Mutations in a minibinder against a CheW-like domain-containing protein

The target is a bacterial CheW-like domain-containing protein.

Target sequence: MTNNYFIFTIENQRYGVELSAVEKVIRAVELIALPEAPEILLGLINMRGKIIPVVNIRKQFRLPAREIELNDRIILCRIATRSIAFIADTVEGIVTFSQHQLESGGQIFPEMEKYIEGVGKIKENTVIIYNIRKFFSDKDIDDVKDAAI

Starting binder sequence: DDGSYRERFDYTIISEKGDTVLVQLFVNYNENDPLNKLKAHAVFYLLDENGEFAEIESIPVEGTLNGESMEDAAEKLLKAAYKKYEAQ

Predicted structure:
Amino acid sequence: MTNNYFIFTIENQRYGVELSAVEKVIRAVELIALPEAPEILLGLINMRGKIIPVVNIRKQFRLPAREIELNDRIILCRIATRSIAFIADTVEGIVTFSQHQLESGGQIFPEMEKYIEGVGKIKENTVIIYNIRKFFSDKDIDDVKDAAI
Amino acid sequence: DDGSYRERFDYTIISEKGDTVLVQLFVNYNENDPLNKLKAHAVFYLLDENGEFAEIESIPVEGTLNGESMEDAAEKLLKAAYKKYEAQ
Repeated sequence: MTNNYFIFTIENQRYGVELSAVEKVIRAVELIALPEAPEILLGLINMRGKIIPVVNIRKQFRLPAREIELNDRIILCRIATRSIAFIADTVEGIVTFSQHQLESGGQIFPEMEKYIEGVGKIKENTVIIYNIRKFFSDKDIDDVKDAAI
Repeated sequence: DDGSYRERFDYTIISEKGDTVLVQLFVNYNENDPLNKLKAHAVFYLLDENGEFAEIESIPVEGTLNGESMEDAAEKLLKAAYKKYEAQ
């Protein structure tokens, strides 16, 4: 069985999510701030009247925080009726992996480890395949979105 | 194997506004499916003046394989996806 994965980078590490979960990628825009937002939430964006939460993916990946830059990309995902977004440093396109091309993730920090679908390679560089559907279902992102709308 | 296949078709489109749009069409099918269903995602890459991606959009489309080549079926899927892409 093979799947298509949308590839992006954060801090020069390649990550992938299921193509079927990705709706749109746009250039970074200024986020709507939430003064009392939980740590999982970086802010909100308004997409033609639809308010979409932006996950603080750098914190979830235990990566250094930094200011959003003009060359960053916002990756909009849709899971069933829910929309959620995160910010990546770059986007690289789509790669196909079969199940046997993905290996177990090995030692990964605890917050991320349970959401790792597997690890693949692109030209000798590792790609961490993240199960975005499980992440959205397990996190309290829905509760925050419901409160903001 | 279970008869499942995946194919990718690549296209370049010049929009009515003159923008270059690259398309990757990912088609899934099962040769054992009596309904010959095709499920696809068309990924549209809008390029800017520097050849960088200004925007990427993934549009799901479906169809059937009706005795034609997969290439011909893929072009029908592309046309359906492009209509949705331009309508936005």

All structures and binding effects described here are computer predictions, not measurements.

Trial 1. Could the binder mutation R6V weaken the interaction with the target?

Result: Unlikely; it is predicted to strengthen it greatly. Arg6, on the binder's first strand, lies against target Thr2 and hydrogen-bonds to its backbone. Valine gives up that bond but nestles against both Thr2 and Thr96, while binder His41 gains contact with target Leu19. A compact nonpolar side chain probably suits these threonines better than a long, charged one. R6V becomes the running best.

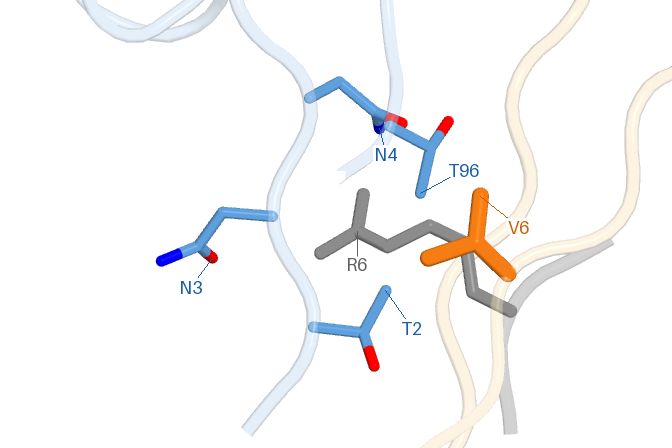
R6V beside target Thr2, Asn3, Asn4 and Thr96, with the old side chain gray, the new one orange and target residues blue. Each close-up shows one of several predicted models, with close polar atoms joined by dashes; the discussion ignores those that don't recur across predictions.

Trial 2. What is the expected binding outcome of V6T, S58T and Q88F together?

Result: Probably diminished binding. Binder Thr6 keeps contact with target Thr96 but hydrogen-bonds to Thr2 in place of valine's packing. On the fourth strand, Thr58 retains the backbone bond to target Glu23 and adds contact with Leu19. At the binder's tail, Phe88 loses glutamine's faint contact with target Arg48. No single mutation can be blamed, and none is kept.

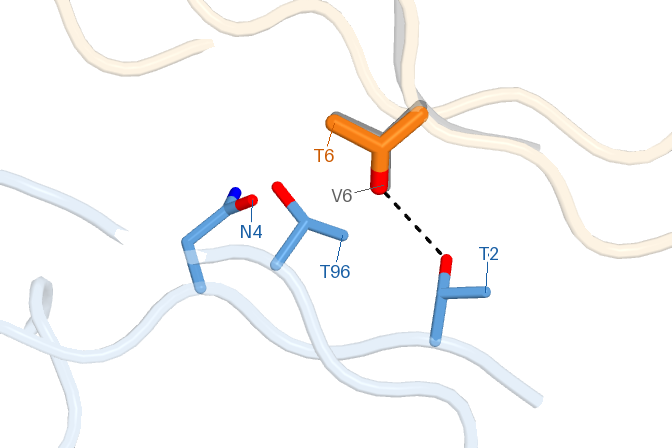
V6T beside target Thr2, Asn4 and Thr96.

Trial 3. A basic question: what does S4K do to affinity for the target?

Result: It reduces predicted affinity. Ser4, on the binder's first strand, hydrogen-bonds to the backbone of target Thr2, whereas lysine finds no lasting partner. Its length or positive charge may be a poor match for this end of the target chain. Ser4 stays.

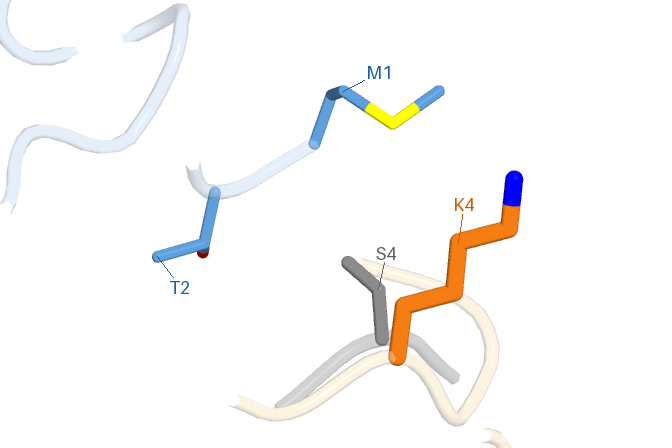
S4K beside target Met1 and Thr2.

Trial 4. Could V6I, V43L and F53P together weaken the interaction?

Result: Yes, they are predicted to weaken it. Binder Ile6 reaches target Asn3 and Asn4 as well as Thr2 and Thr96. Leu43, on the third strand, meets target Leu19 and Ile94 just as valine does. In a binder loop, Phe53 only grazes target Arg27 and Arg73, while Pro53 bonds to Arg73 through its backbone. These contacts do not explain the decline, and the set is dropped.

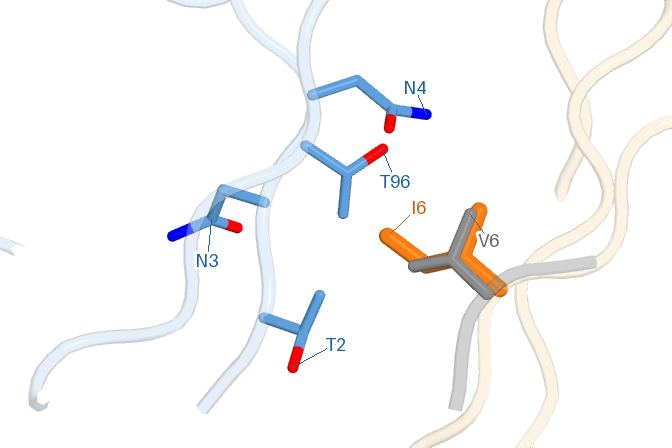
V6I beside target Thr2, Asn3, Asn4 and Thr96.

Trial 5. What binding outcome is expected from V6D, F26S and A54V?

Result: Greatly diminished binding is predicted, and the binder can no longer be placed reliably. In the running best, Val6 rests on target Thr2 and Thr96, second-strand Phe26 covers target Asn4, Leu19 and Ile94, and fourth-strand Ala54 skims target Ile26 and Arg27. Replacing nonpolar side chains with aspartate and serine plausibly undermines that packing, though the three effects cannot be separated. None is kept.

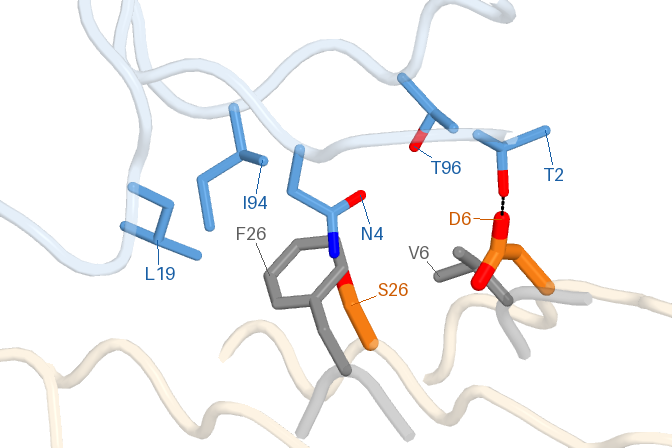
V6D and F26S with target Thr2, Asn4, Leu19, Ile94 and Thr96.

Trial 6. Put simply, what does S58V do to affinity?

Result: It raises predicted affinity. Binder Ser58 offers only a backbone hydrogen bond to target Glu23. Valine preserves it and adds packing against Leu19, Val22 and Glu23. Elsewhere, binder Asn28 gains a hydrogen bond to target Asn4, and binder Glu57 loses its packing with target Lys24. Valine favors strands, so it may both support the backbone pairing and cover nonpolar surface. S58V joins R6V in the running best.

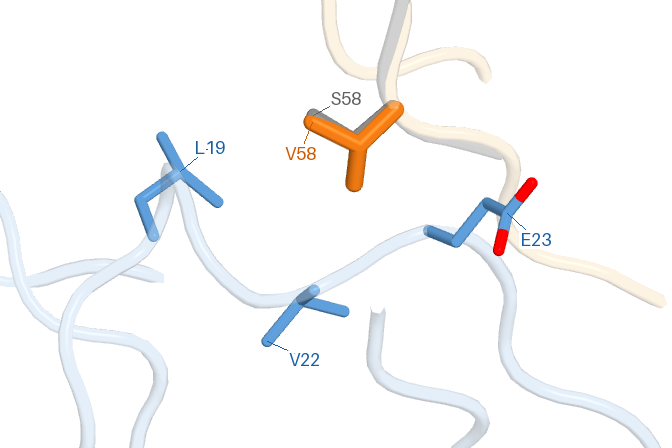
S58V beside target Leu19, Val22 and Glu23.

Trial 7. Could I56H weaken the interaction with the target?

Result: Yes, the predicted weakening is large. Ile56, on the binder's fourth strand, presses against target Phe6 and Val25 and pairs with the backbone of Val25. With histidine, no dependable bound arrangement emerges, so its contacts are unknown. A polar ring probably cannot replace isoleucine on this hydrophobic patch. Ile56 stays.

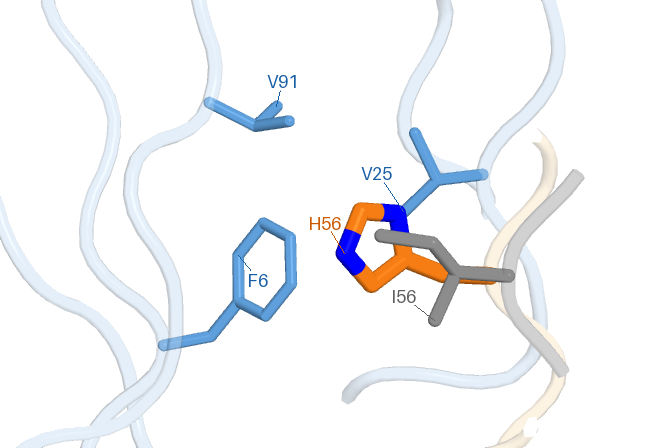
I56H laid onto the earlier design's pose, with target Phe6, Val25 and Val91.

Trial 8. What is the expected binding outcome of V6P?

Result: Probably diminished binding. Binder Val6 now contacts target Thr2, Asn4 and Thr96, but proline only brushes Thr2. Hydrogen bonds from binder Ser4 and Asn28 also disappear, although binder Asp48 and Phe53 gain contacts with target Arg27 and Arg73, respectively. Proline lacks a backbone amide hydrogen and may distort the first strand. Val6 stays.

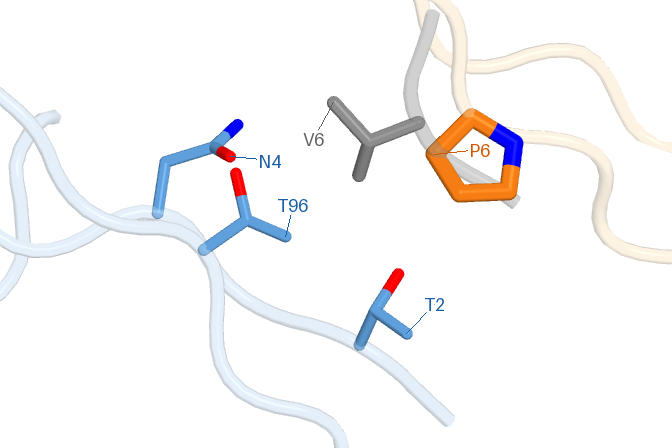
V6P beside target Thr2, Asn4 and Thr96.

Trial 9. In plain terms, what does F53Y do to affinity?

Result: It leaves predicted affinity about the same. In the running best, the loop residue Phe53 leans on target Arg73 and Val91. Tyrosine exchanges that packing for a backbone hydrogen bond to Arg73, and its added hydroxyl brings no apparent benefit. The mutation is not kept.

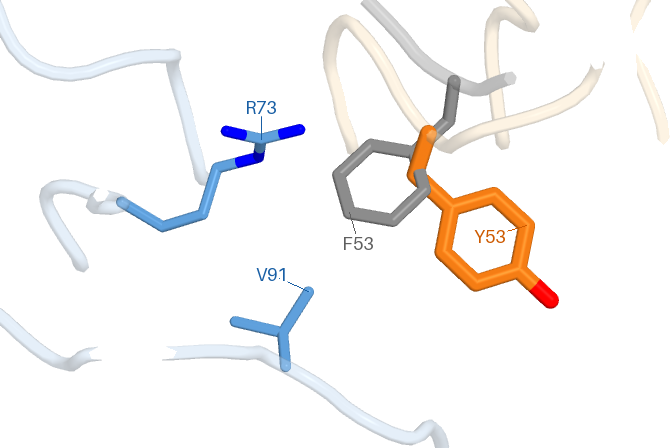
F53Y beside target Arg73 and Val91.

Trial 10. Could V43L alone weaken the interaction?

Result: Unlikely; predicted binding stays similar. Both side chains touch target Leu19 and Ile94. Binder Phe26 loses contact with Leu19, while binder Asn28 gains a hydrogen bond to the target's Thr2 backbone and binder Glu57 forms a salt bridge with target Lys24. The patch seems to accept either aliphatic residue, suggesting that V43L alone does not account for trial 4. Val43 stays.

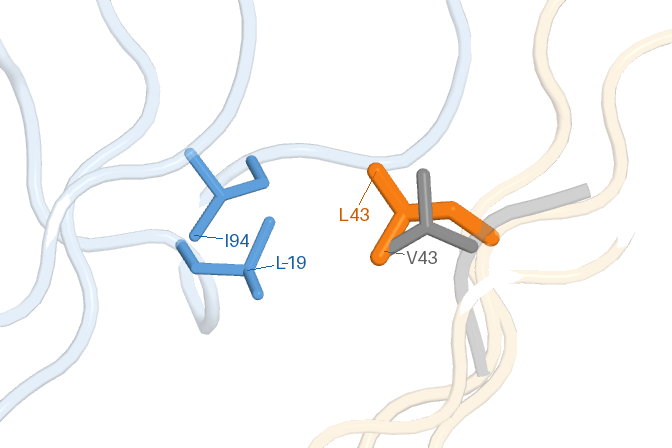
V43L beside target Leu19 and Ile94.

Trial 11. What is the expected binding outcome of F53A?

Result: Probably improved binding. Alanine gives up the ring's packing against target Arg73 and Val91 and makes only glancing contact with Arg27 and Arg73. Binder Asn28 gains a hydrogen bond to the backbone of target Thr2. The local contacts do not explain the gain, though the loop may settle more easily without a bulky ring. F53A enters the running best.

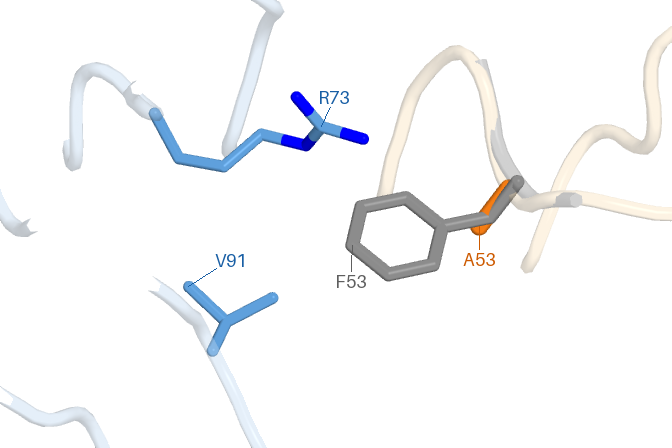
F53A beside target Arg73 and Val91.

Trial 12. Please excuse the basic question, but what does N28G do to affinity?

Result: Predicted affinity is essentially unchanged. Asn28, on the binder's second strand, hydrogen-bonds to target Asn4 and the backbone of Thr2, while glycine makes no lasting contact. Such bonds may bring little net benefit, since the same groups can bond to water instead. The running best keeps Asn28.

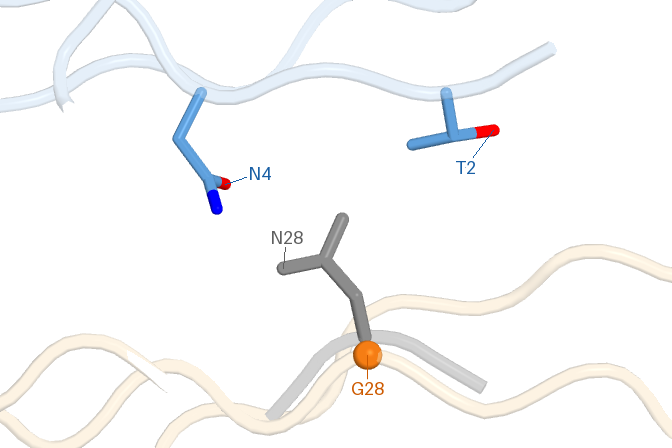
N28G beside target Thr2 and Asn4.

Trial 13. Could S4D weaken the interaction with the target?

Result: Unlikely; it is expected to stay similar. Aspartate keeps binder Ser4's contact with target Met1 but loses its hydrogen bonds to Thr2. Since that loss is tolerated, the setback in trial 3 more likely reflects lysine's charge or length than a missing bond. Ser4 stays.

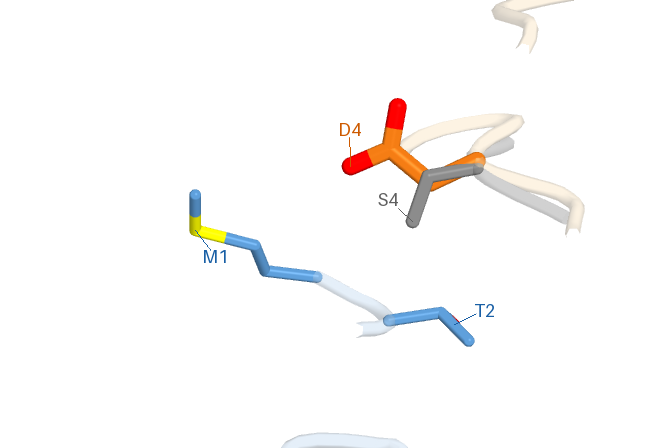
S4D beside target Met1 and Thr2.

Trial 14. What binding outcome is expected from F26V?

Result: Probably unchanged binding. Valine still touches target Asn4 but no longer reaches Leu19 or Ile94, and binder Ser4, Val6 and Asn28 lose some contact with target Thr2 or Asn4. However, binder Gln24 now meets target Ile94, and binder Arg8 hydrogen-bonds to target Thr96 and the Ile94 backbone. These neighbors may compensate for the missing ring. Phe26 stays.

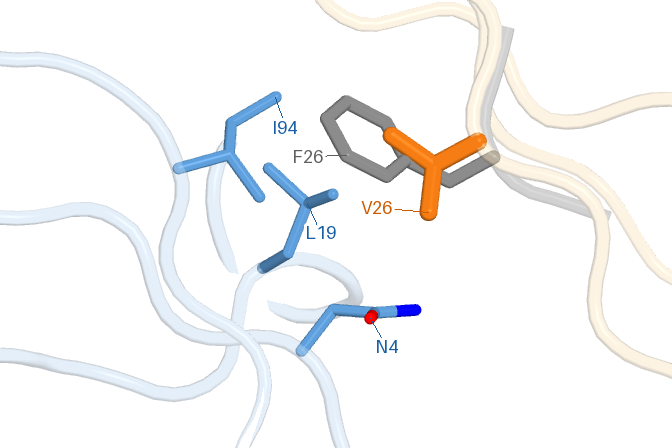
F26V beside target Asn4, Leu19 and Ile94.

Trial 15. What do A53P, E57T and E75R together do to affinity?

Result: They raise predicted affinity. Binder Pro53 replaces alanine's faint contacts with a backbone hydrogen bond to target Arg27. On the fourth strand, Thr57 hydrogen-bonds to target Lys24, where glutamate only skims Glu23 and Lys24. Position 75, in the binder's helix, has no lasting target contact before or after. Binder Glu55 gains packing against Lys24, while binder Glu52 loses a salt bridge with Arg27. The new bonds may help, but no mutation can be credited alone. All three enter the running best.

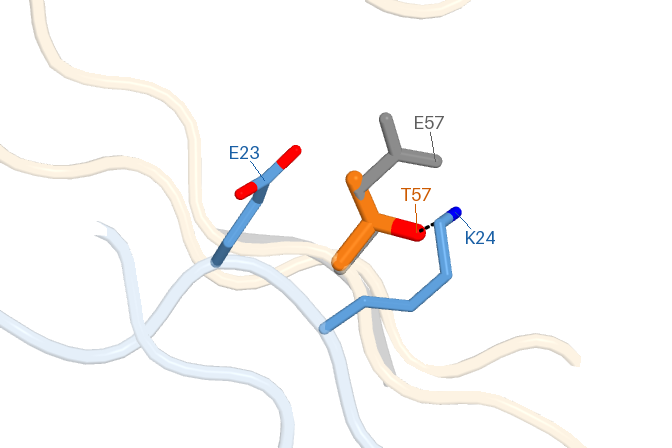
E57T beside target Glu23 and Lys24.

Trial 16. Could V58R weaken the interaction?

Result: Yes, it is predicted to weaken it. Arginine keeps valine's packing against target Leu19 and Val22 and the backbone bond to Glu23. It also touches target Ser20 and hydrogen-bonds to the backbones of Leu19, Ser20 and Val22, while binder Gln88 loses its backbone bond to target Arg48. Confining a flexible, charged side chain here may cost more than the added bonds repay. Val58 stays.

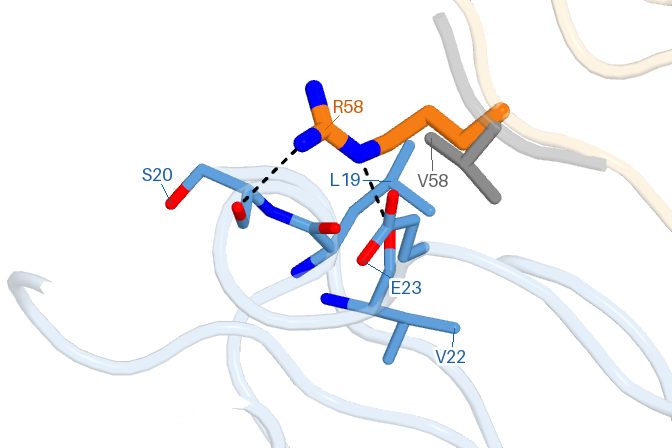
V58R beside target Leu19, Ser20, Val22 and Glu23.

Trial 17. What is the expected binding outcome of D2V?

Result: Probably unchanged binding. Asp2, in the binder's opening loop, hydrogen-bonds to the backbone of target Met1. Valine has no stable partner, and binder Ser4 also loses its bond to the target's Thr2 backbone. Polar contacts between these chain ends appear to contribute little. Asp2 stays.

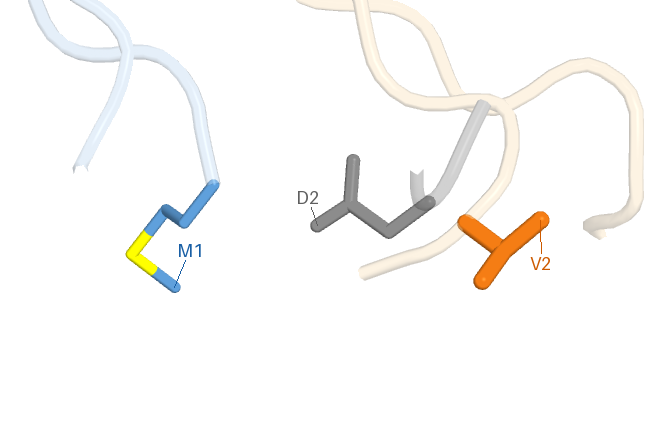
D2V beside target Met1.

Trial 18. Put simply, what does H41V do to affinity?

Result: It reduces predicted affinity. His41, on the binder's third strand, spans target Leu19 and Ser20, while valine reaches only Leu19. Binder Val58 gains contact with target Glu23, but binder Val6 loses touch with target Asn4. Valine is probably too short to cover the same surface as the ring. His41 stays.

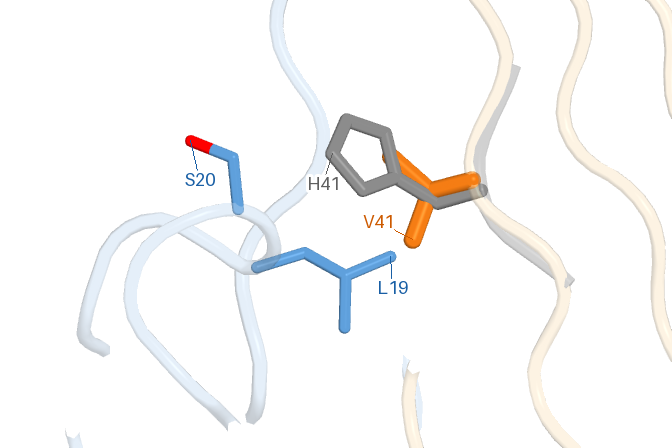
H41V beside target Leu19 and Ser20.

The overall best is the design from trial 15. It differs from the start by R6V, F53P, E57T, S58V and E75R, is predicted to bind far better, and has a confidently modelled interface.

Final binder sequence: DDGSYVERFDYTIISEKGDTVLVQLFVNYNENDPLNKLKAHAVFYLLDENGEPAEITVIPVEGTLNGESMEDAARKLLKAAYKKYEAQ

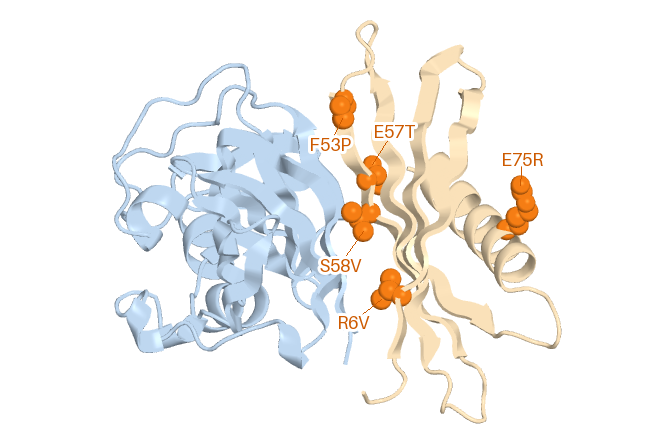
The whole final complex, with the target pale blue, the binder pale orange and side chains that differ from the start as orange spheres.

Against this target, the predictions favor a binder strand that pairs with the backbone of target Glu23 and Val25 and carries branched nonpolar side chains: Ile56 against target Phe6 and Val25, and Val58 against target Leu19 and Val22. They also favor valine at binder position 6, facing target Thr2, Asn4 and Thr96, and histidine at 41, reaching across target Leu19 and Ser20. Binder Phe26 and Val43 cover target Leu19 and Ile94 with some latitude, since valine at 26 or leucine at 43 fares similarly. At binder position 53, alanine is favored over an aromatic ring, and proline does well in combination with Thr57 and Arg75.

Hydrogen bonds from binder positions 2, 4 and 28 appear dispensable when each is changed alone. The predictions argue against arginine at 6 or 58, proline at 6, lysine at 4, valine at 41 and, especially, histidine in place of the hydrophobic Ile56.